# A nanobody interface with an anti-sigma factor antagonist

The target was an anti-sigma factor antagonist.

Target sequence: MTVTLGEHNGWSLLRVAGELDMVSAPGVRRAVHELVAEGRRSLVLDLSEVEFCDSTGIGMLVAARRLMRSCAGRMRLVLPARESHVNRVLAAMGVRRLFDIHPDPDTATLERPQDDLGERPVRRSA

Starting nanobody, numbered sequentially along the chain: QVQLVESGGGLVQPGGSLRLSCAASGFSTIFLARAWFRQAPGKEREGVSWLNTVGGSTTYVDSVKDRFTISRHNANNTVYLQMNMLKPEDTAIYYCAASLSSDLSSSPSAYSYWGQGTQVTVSS

Predicted starting complex, target first:
């Protein structure tokens, strides 16, 4: 399993290739946590080169989604429009609808993320 | 701006030890691979040790195996090279390198981030 980090149009692009399973998922989860710790709030997980995944790998995707939501961040997936093993497993587990899925990285990063456009500070009243 | 800075080099006698550090400072990135390379005078830069930060696996070139240990502190993104049982042939400038890909390559061209190097000299 290989992981590659890039940046496109304000999105952090994390590409995973190979297997996403019980052995590899913890490392990908740690990479997502480190990105959040570095202040990244807009994440694309590109799974187009994942050849195998199991329920542990999918569980990691659900956990990553929850983490991003907890910090008011955004998360998108890249999966090819054609049939793939990952698409079948997501559908079989009934969790596909949880994700904002795009067919390629260019489409997934076309819009600039709203969270990266400089939100106004919340006013304090005391 | 990401900056890698090595420290801990110096002069040591054969059989001695040194610990090299590679601090990473910068904004809004993580490294998925960390590596140490070295270059002796008149020689090409060669890989010494590699760390896959995704899975935590480590690899070493045969000449330093069981003498050198690569490690990483989680909180400060600092990588270390513990060098024990040093030999004159370990004399070189040591460079830390980093990549945004977790693929561990022995080729220097696979690494986009480099430190300036620290001199290690092993002599009596």
């Amino acid at each position: 399993m290989t992981v590659t980090l890039g940046e496109h149009n304000g999105w952090s692009l994390l590409r995973v290739a190979g297997e996403l399973d019980m052995v590899s998922a913890p490392g990908v989860r740690r990479a997502v946590h480190e990105l959040v710790a570095e202040g990244r709030r807009s994440l694309v997980l590109d799974l187009s080169e994942v050849e195998f995944c199991d329920s542990t790998g999918i569980g990691m995707l659900v956990a990553a989604r929850r983490l991003m939501r907890s910090c008011a961040g955004r998360m998108r997936l890249v999966l090819p429009a054609r049939e793939s093993h990952v698409n079948r497993v997501l559908a079989a587990m009934g969790v596909r609808r949880l994700f904002d899925i795009h067919p390629d990285p260019d489409t997934a990063t076309l819009e600039r993320p709203q969270d990266d456009l400089g939100e106004r500070p919340v006013r304090r009243s005391a | 701006q990401v900056q890698l800075v090595e420290s801990g080099g110096g002069l040591v006698q054969p059989g001695g030890s040194l610990r090299l550090s590679c601090a990473a400072s910068g904004f809004s990135t993580i490294f998925l691979a960390r590596a140490w390379f070295r270059q002796a005078p008149g020689k090409e830069r060669e890989g010494v040790s590699w760390l896959n930060t995704v899975g935590g696996s480590t690899t070493y070139v045969d000449s330093v195996k069981d003498r050198f240990t690569i490690s990483r502190h989680n909180a400060n993104n600092t990588v270390y090279l513990q060098m024990n049982m040093l030999k004159p042939e370990d004399t070189a400038i040591y460079y830390c390198a980093a990549s945004l890909s977790s693929d561990l390559s022995s080729s220097p061209s696979a690494y986009s981030y480099w430190g300036q190097g620290t001199q290690v000299t092993v002599s009596s």

The structures and binding effects described here, however plausible, were computed and not measured.

## CDR1 between strand and helix

In round 1, introducing I30P+L32M+G55S+L100K into the starting nanobody produced a large loss in predicted binding. Binder I30 had rested against target L5, A31, E34 and L35, binder L32 against target strand residues V3 to L5, and binder L100 against target L5. The variant could not be placed reliably. Proline constrains a loop and lysine brings charge to a nonpolar contact, so either may have contributed. The starting design remained the current lead.

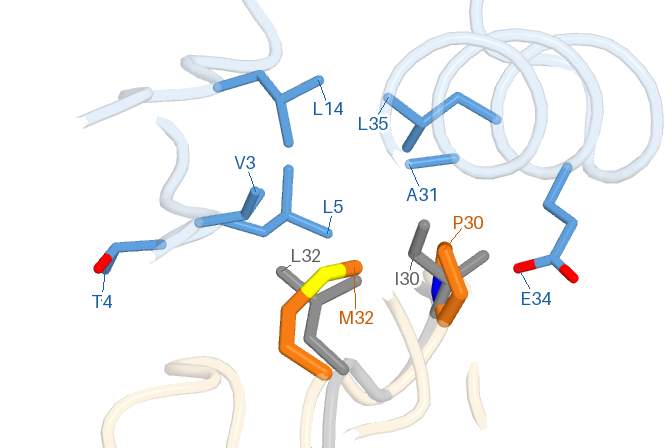
I30P+L32M near target V3, L5, A31 and L35, with old side chains in gray, new ones in orange and target residues in blue. Throughout, dashed lines are the polar contacts of just the one model drawn; only those that persist from model to model count as bonds in the text.

In round 2, the predicted consequence of I30L+G55D was greatly weakened binding, and no dependable complex emerged. Leucine kept the hydrophobicity of binder I30 but moved its branch point, which may have spoiled the fit against the target helix. Binder G55 had only grazed target R30, and although aspartate could complement that arginine, it also restricts the backbone more than glycine does.

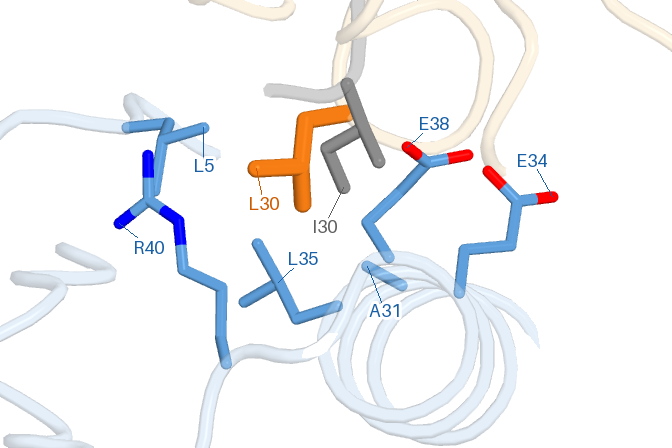
I30L, laid onto the earlier design's pose, near target L5, A31, E34 and L35.

Against the current lead, S28K+L32Y in round 3 likely lost on binding by a wide margin. Its position on the target was uncertain. Binder S28 had lain at the rim, near target E38 and R40, where a lysine would meet both attraction and repulsion. Tyrosine at binder position 32 may have pushed a hydroxyl into the nonpolar surroundings of target V3 and L5.

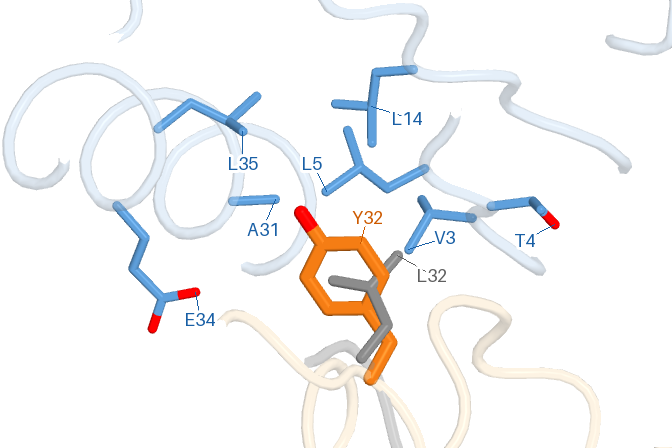
L32Y among target V3, T4, L5, L14 and A31.

## CDR2 and the rim of the site

As a result of V54I+D103T in round 4, predicted affinity decreased sharply, leaving no trustworthy binding mode. Binder V54 had nestled against target M1, V3 and G27 while its backbone hydrogen-bonded to target R30, whereas binder D103 had merely brushed target T2. The contacts did not explain why an added methylene and a lost peripheral charge cost so much.

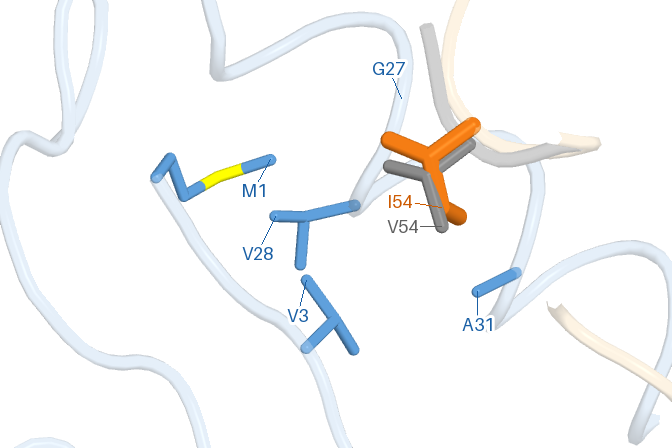
V54I beside target M1, V3, G27, V28 and A31.

Round 5 examined V54T+S101T, and the computed result was a large loss of binding relative to the current lead. Again the nanobody had no well-defined placement. Threonine resembles valine in shape but replaces a methyl with a hydroxyl, plausibly a poor exchange next to target V3. Binder S101 had made only glancing contact with the target strand, though a branched residue there could also have disturbed CDR3.

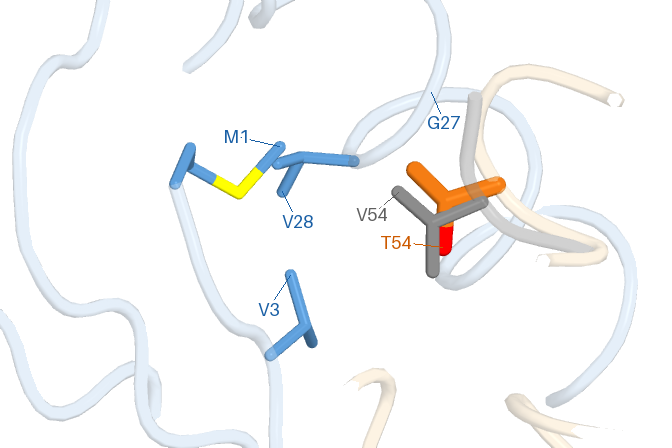
V54T, superimposed on the earlier design's pose, with target M1, V3, G27 and V28.

In round 6, S28G+G55T improved predicted binding. Binder position 28 stayed in marginal contact with target E38 and R40, and position 55 shifted its light touch from target R30 to target M1. Neither made a substantial new contact that would explain the gain, although glycine may have let CDR1 adopt a more comfortable backbone conformation. Both mutations were carried forward in the current lead.

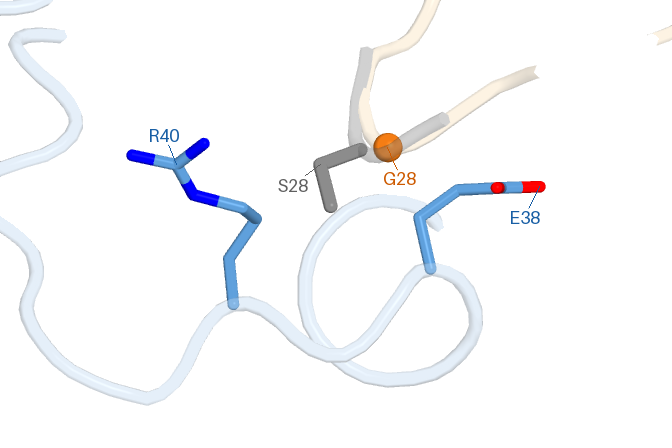
S28G next to target E38 and R40.

## The nonpolar core and the paired strand

Introduced into the current lead in round 7, L32F+L100Y produced a loss in modelled binding. Binder F32 kept the contacts with target V3, T4 and L5 and reached further, to target L14 and A31. Binder Y100 preserved the backbone hydrogen bond and packing with target L5, and binder S101 gained a hydrogen bond to target T4. However, binder I30 left target A31 and met target E38, suggesting that the new ring at position 32 crowded its neighbor.

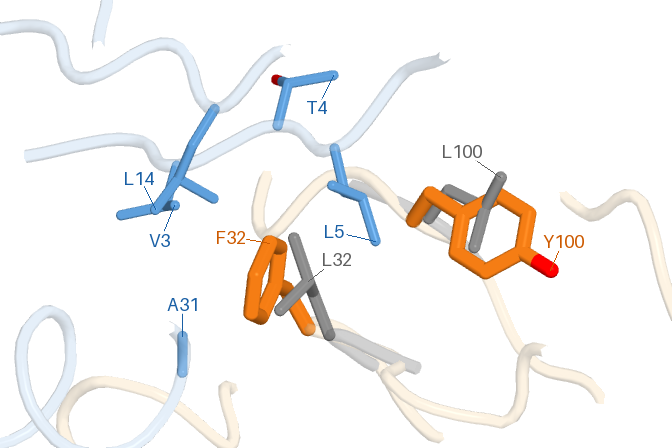
L32F+L100Y with target V3, T4, L5, L14 and A31.

The expected consequence of F27A+T53S+L100F+S102Q, in round 8, was much weaker binding, with no reliable structure to inspect. Binder S102 had hydrogen-bonded to the backbone of target V3 through both its main chain and its hydroxyl, an arrangement the longer glutamine would probably not reproduce. The other mutations, near target E38, R30 and L5, could have shared the responsibility.

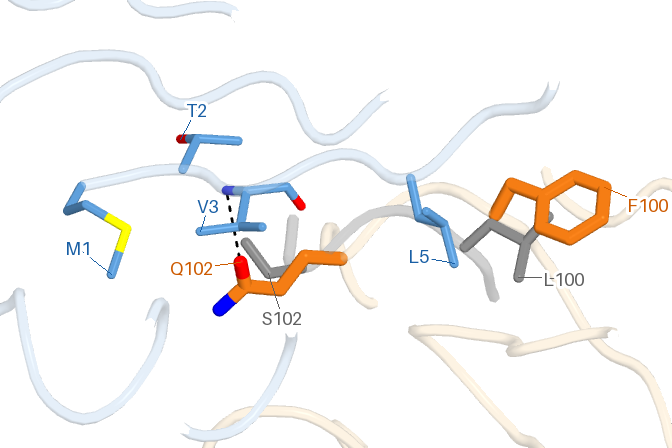
S102Q+L100F along target M1, T2, V3 and L5.

In round 9, T29S+L32F was predicted to lose heavily to the current lead. Binder S29 kept a faint contact with target E38 but no longer reached target L5. As in round 7, binder F32 extended to target L14 and A31, binder I30 traded target A31 for E38, and binder S101 bonded to target T4. This time the salt bridge between binder framework residue R72 and target E34 also disappeared, which may have deepened the loss.

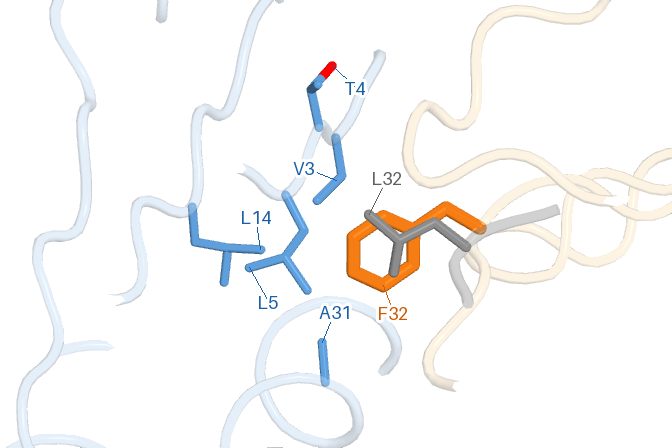
L32F against target V3, T4, L5, L14 and A31.

With T55N+S101R in round 10, computed affinity decreased steeply. Binder R101 leaned on target T4, which the serine had hardly reached. Meanwhile binder N55 lay loosely by target R30 instead of M1, and binder V54 lost its own contact with target M1. These modest rearrangements did not account for the size of the drop.

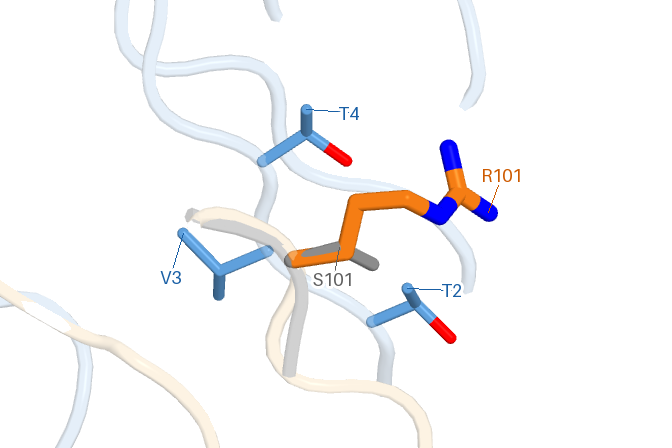
S101R beside target T2, V3 and T4.

Round 11 examined T29S+I30V+L32F+L100Y, and the result was a gain in predicted binding over the current lead. Binder F32 again spanned target V3, T4, L5, L14 and A31, and binder Y100 held target L5. Binder V30 lay against target E34, L35 and E38, giving up the isoleucine's contact with target A31. The backbone of binder S29 formed a hydrogen bond to target E38, and binder F27 settled against target E38 and R40, although binder V54 lost target M1.

Apart from I30V, these mutations had all appeared in the losing pairs of rounds 7 and 9. A reasonable inference was that the smaller valine made room for the phenylalanine and let CDR1 close onto the end of the helix, but I30V was never tested alone. All four mutations passed into the current lead.

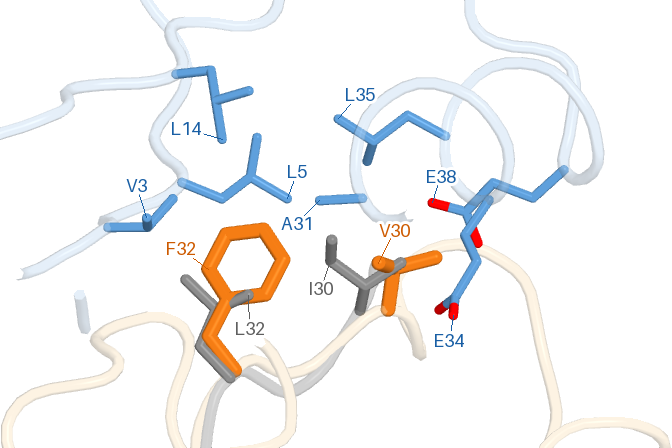
L32F+I30V among target V3, L5, L14, A31, E34, L35 and E38.

## The surroundings of target L5

In round 12, G26H+F27L+Y100N+Y113L greatly weakened predicted binding. Binder N100 kept the main-chain bond to target L5 and added a side-chain bond to the same backbone, but gave up the ring's packing. Binder L27 lost the hold on target E38 and R40, binder G28 lost a backbone hydrogen bond to target E38, and binder H26 and L113 made no persistent contact. New contacts from binder V54 to target M1 and binder S101 to target T4 apparently could not compensate.

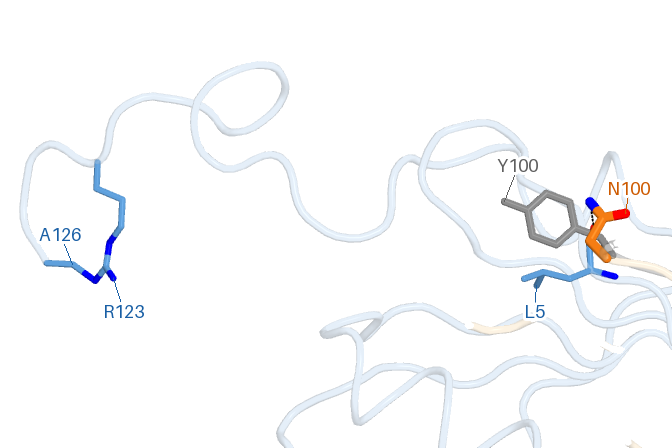
Y100N with target L5, R123 and A126.

Placed in the current lead in round 13, V54H+Y100D+S101N+Y113W produced a severe loss in computed binding, and the complex was too uncertain to interpret. Aspartate put a charge where binder Y100 had covered target L5, and histidine put a polar ring where binder V54 had met target V3 and G27. Either seemed a likelier cause than the mutations at binder positions 101 and 113, which had made little or no contact.

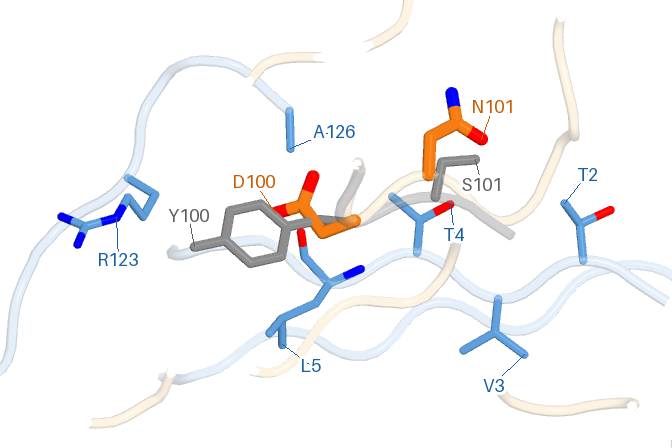
Y100D+S101N, laid onto the earlier design's pose, near target T2, V3, T4 and L5.

In round 14, the modelled consequence of F32Y+Y100F+S101A+D103F was far weaker binding, without a credible docked arrangement. A hydroxyl added to binder F32 would probably have been buried near target L14 and A31, echoing the tyrosine of round 3. Binder D103, by then resting on target T2, also became bulky and nonpolar, so no single cause could be assigned.

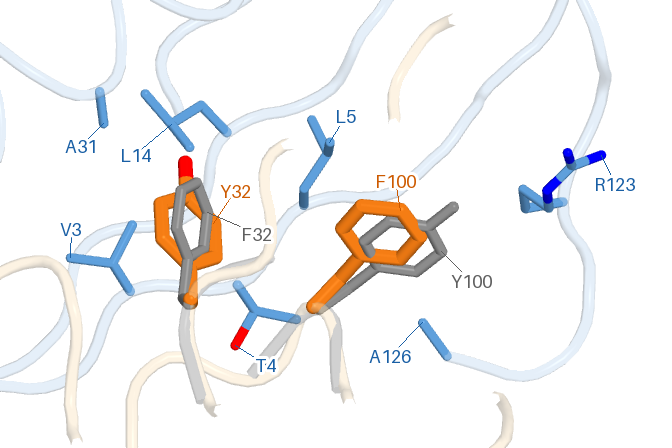
F32Y+Y100F, superimposed on the earlier design's pose, with target V3, L5, L14 and A31.

## The strand edge and the helix face

Against the current lead, V30K+S101Q+S102W+S112D in round 15 likely lost on binding by a large margin, and its geometry remained unresolved. Lysine at binder position 30 might have seemed suited to target E34 and E38, but the valine had also contacted nonpolar target L35. Tryptophan removed the small hydroxyl with which binder S102 had gripped the backbone of target V3, another plausible cost.

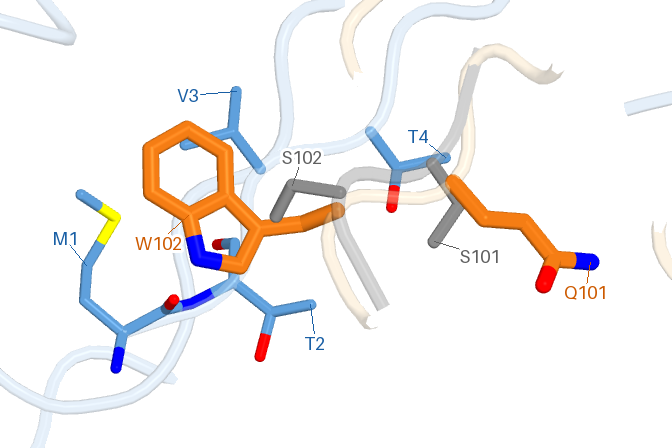
S102W+S101Q, laid onto the earlier design's pose, along target M1, T2, V3 and T4.

As a result of F27Y+G28V+S101N+S102T in round 16, expected affinity fell sharply, and no clear binding mode was found. Binder F27 and the backbone of binder G28 had both engaged target E38, and valine may have disfavored a loop conformation open to glycine. Threonine kept a hydroxyl at binder position 102, but its extra methyl could have hindered pairing with target V3.

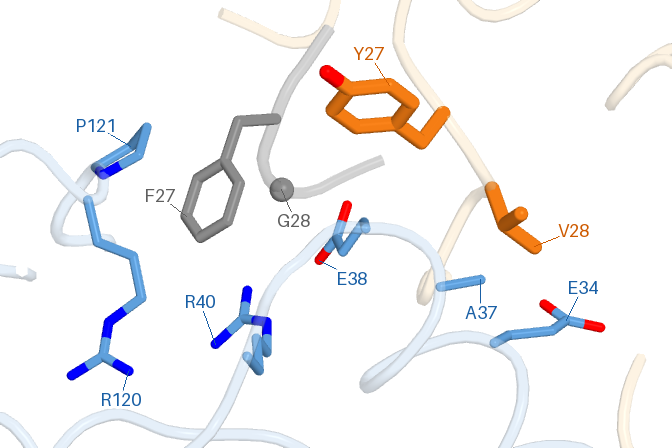
F27Y+G28V, superimposed on the earlier design's pose, near target E34, A37, E38 and R40.

Round 17 examined V54W+D103H, and the prediction was a large loss of binding relative to the current lead. Binder W54 kept the valine's contacts, added target M1, L14, V28 and A31, and hydrogen-bonded to the backbone of target S24. Binder S102 gained packing against target V3, while binder H103 largely let go of target T2. The broader contact did not explain the loss, which may have reflected strain around the indole or removal of the aspartate.

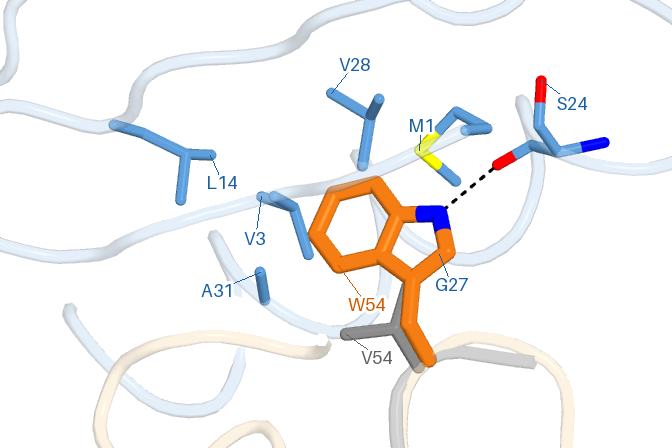
V54W among target M1, V3, L14, S24, G27, V28 and A31.

In round 18, V30Y+S101H greatly weakened modelled binding. Binder Y30 contacted target A31 and E34 but gave up target L35 and E38. Binder F27 also parted from target E38, and the salt bridge from binder R72 to target E34 broke, as though the larger ring had displaced the nanobody from the helix. Added packing of binder H101 on target T4 and binder S102 on target V3 evidently did not offset this.

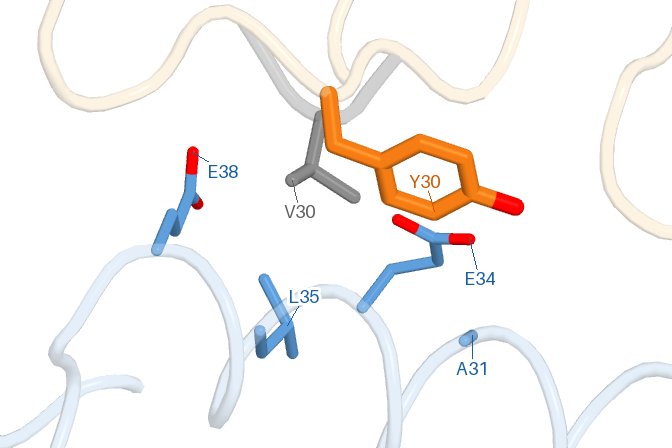
V30Y against target A31, E34, L35 and E38.

## The interface as a whole

The best design was that of round 11, carrying S28G+T29S+I30V+L32F+G55T+L100Y. It was predicted to bind far better than the starting nanobody, through a confidently modelled interface.

Final sequence: QVQLVESGGGLVQPGGSLRLSCAASGFGSVFFARAWFRQAPGKEREGVSWLNTVTGSTTYVDSVKDRFTISRHNANNTVYLQMNMLKPEDTAIYYCAASYSSDLSSSPSAYSYWGQGTQVTVSS

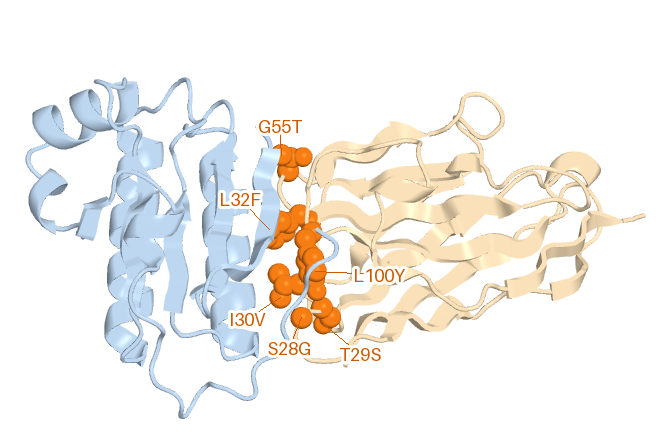
The whole final complex, with the target in pale blue, the binder in pale orange and side chains that differ from the start as orange spheres.

The predictions favored a binder that paired with the target's N-terminal strand and filled the nonpolar space between that strand and the helix. In CDR3, binder Y100 and S102 supplied backbone bonds to target L5 and V3, with a large, mostly nonpolar side chain favored at 100 and a small hydroxyl at 102. Binder D103 rested on target T2. In CDR1, binder F32 reached target L14 and A31, but was favored only in the combination that included the compact V30.

Along the helix, the favored design held target E38 with binder F27 and the backbones of G28 and S29, and target E34 with a salt bridge from binder R72. A small nonpolar side chain suited binder position 54, whose backbone bonded to target R30.

The predictions disfavored variants with tyrosine at binder position 32, bulk or charge at 30, a charged or small polar residue at 100, or any replacement tried for binder F27, V54, S101, S102 or D103. Because mutations always came in groups, these cautions applied most firmly to the combinations tested. Added contacts alone did not ensure better predicted binding, and neighboring side chains appeared to need sizing together.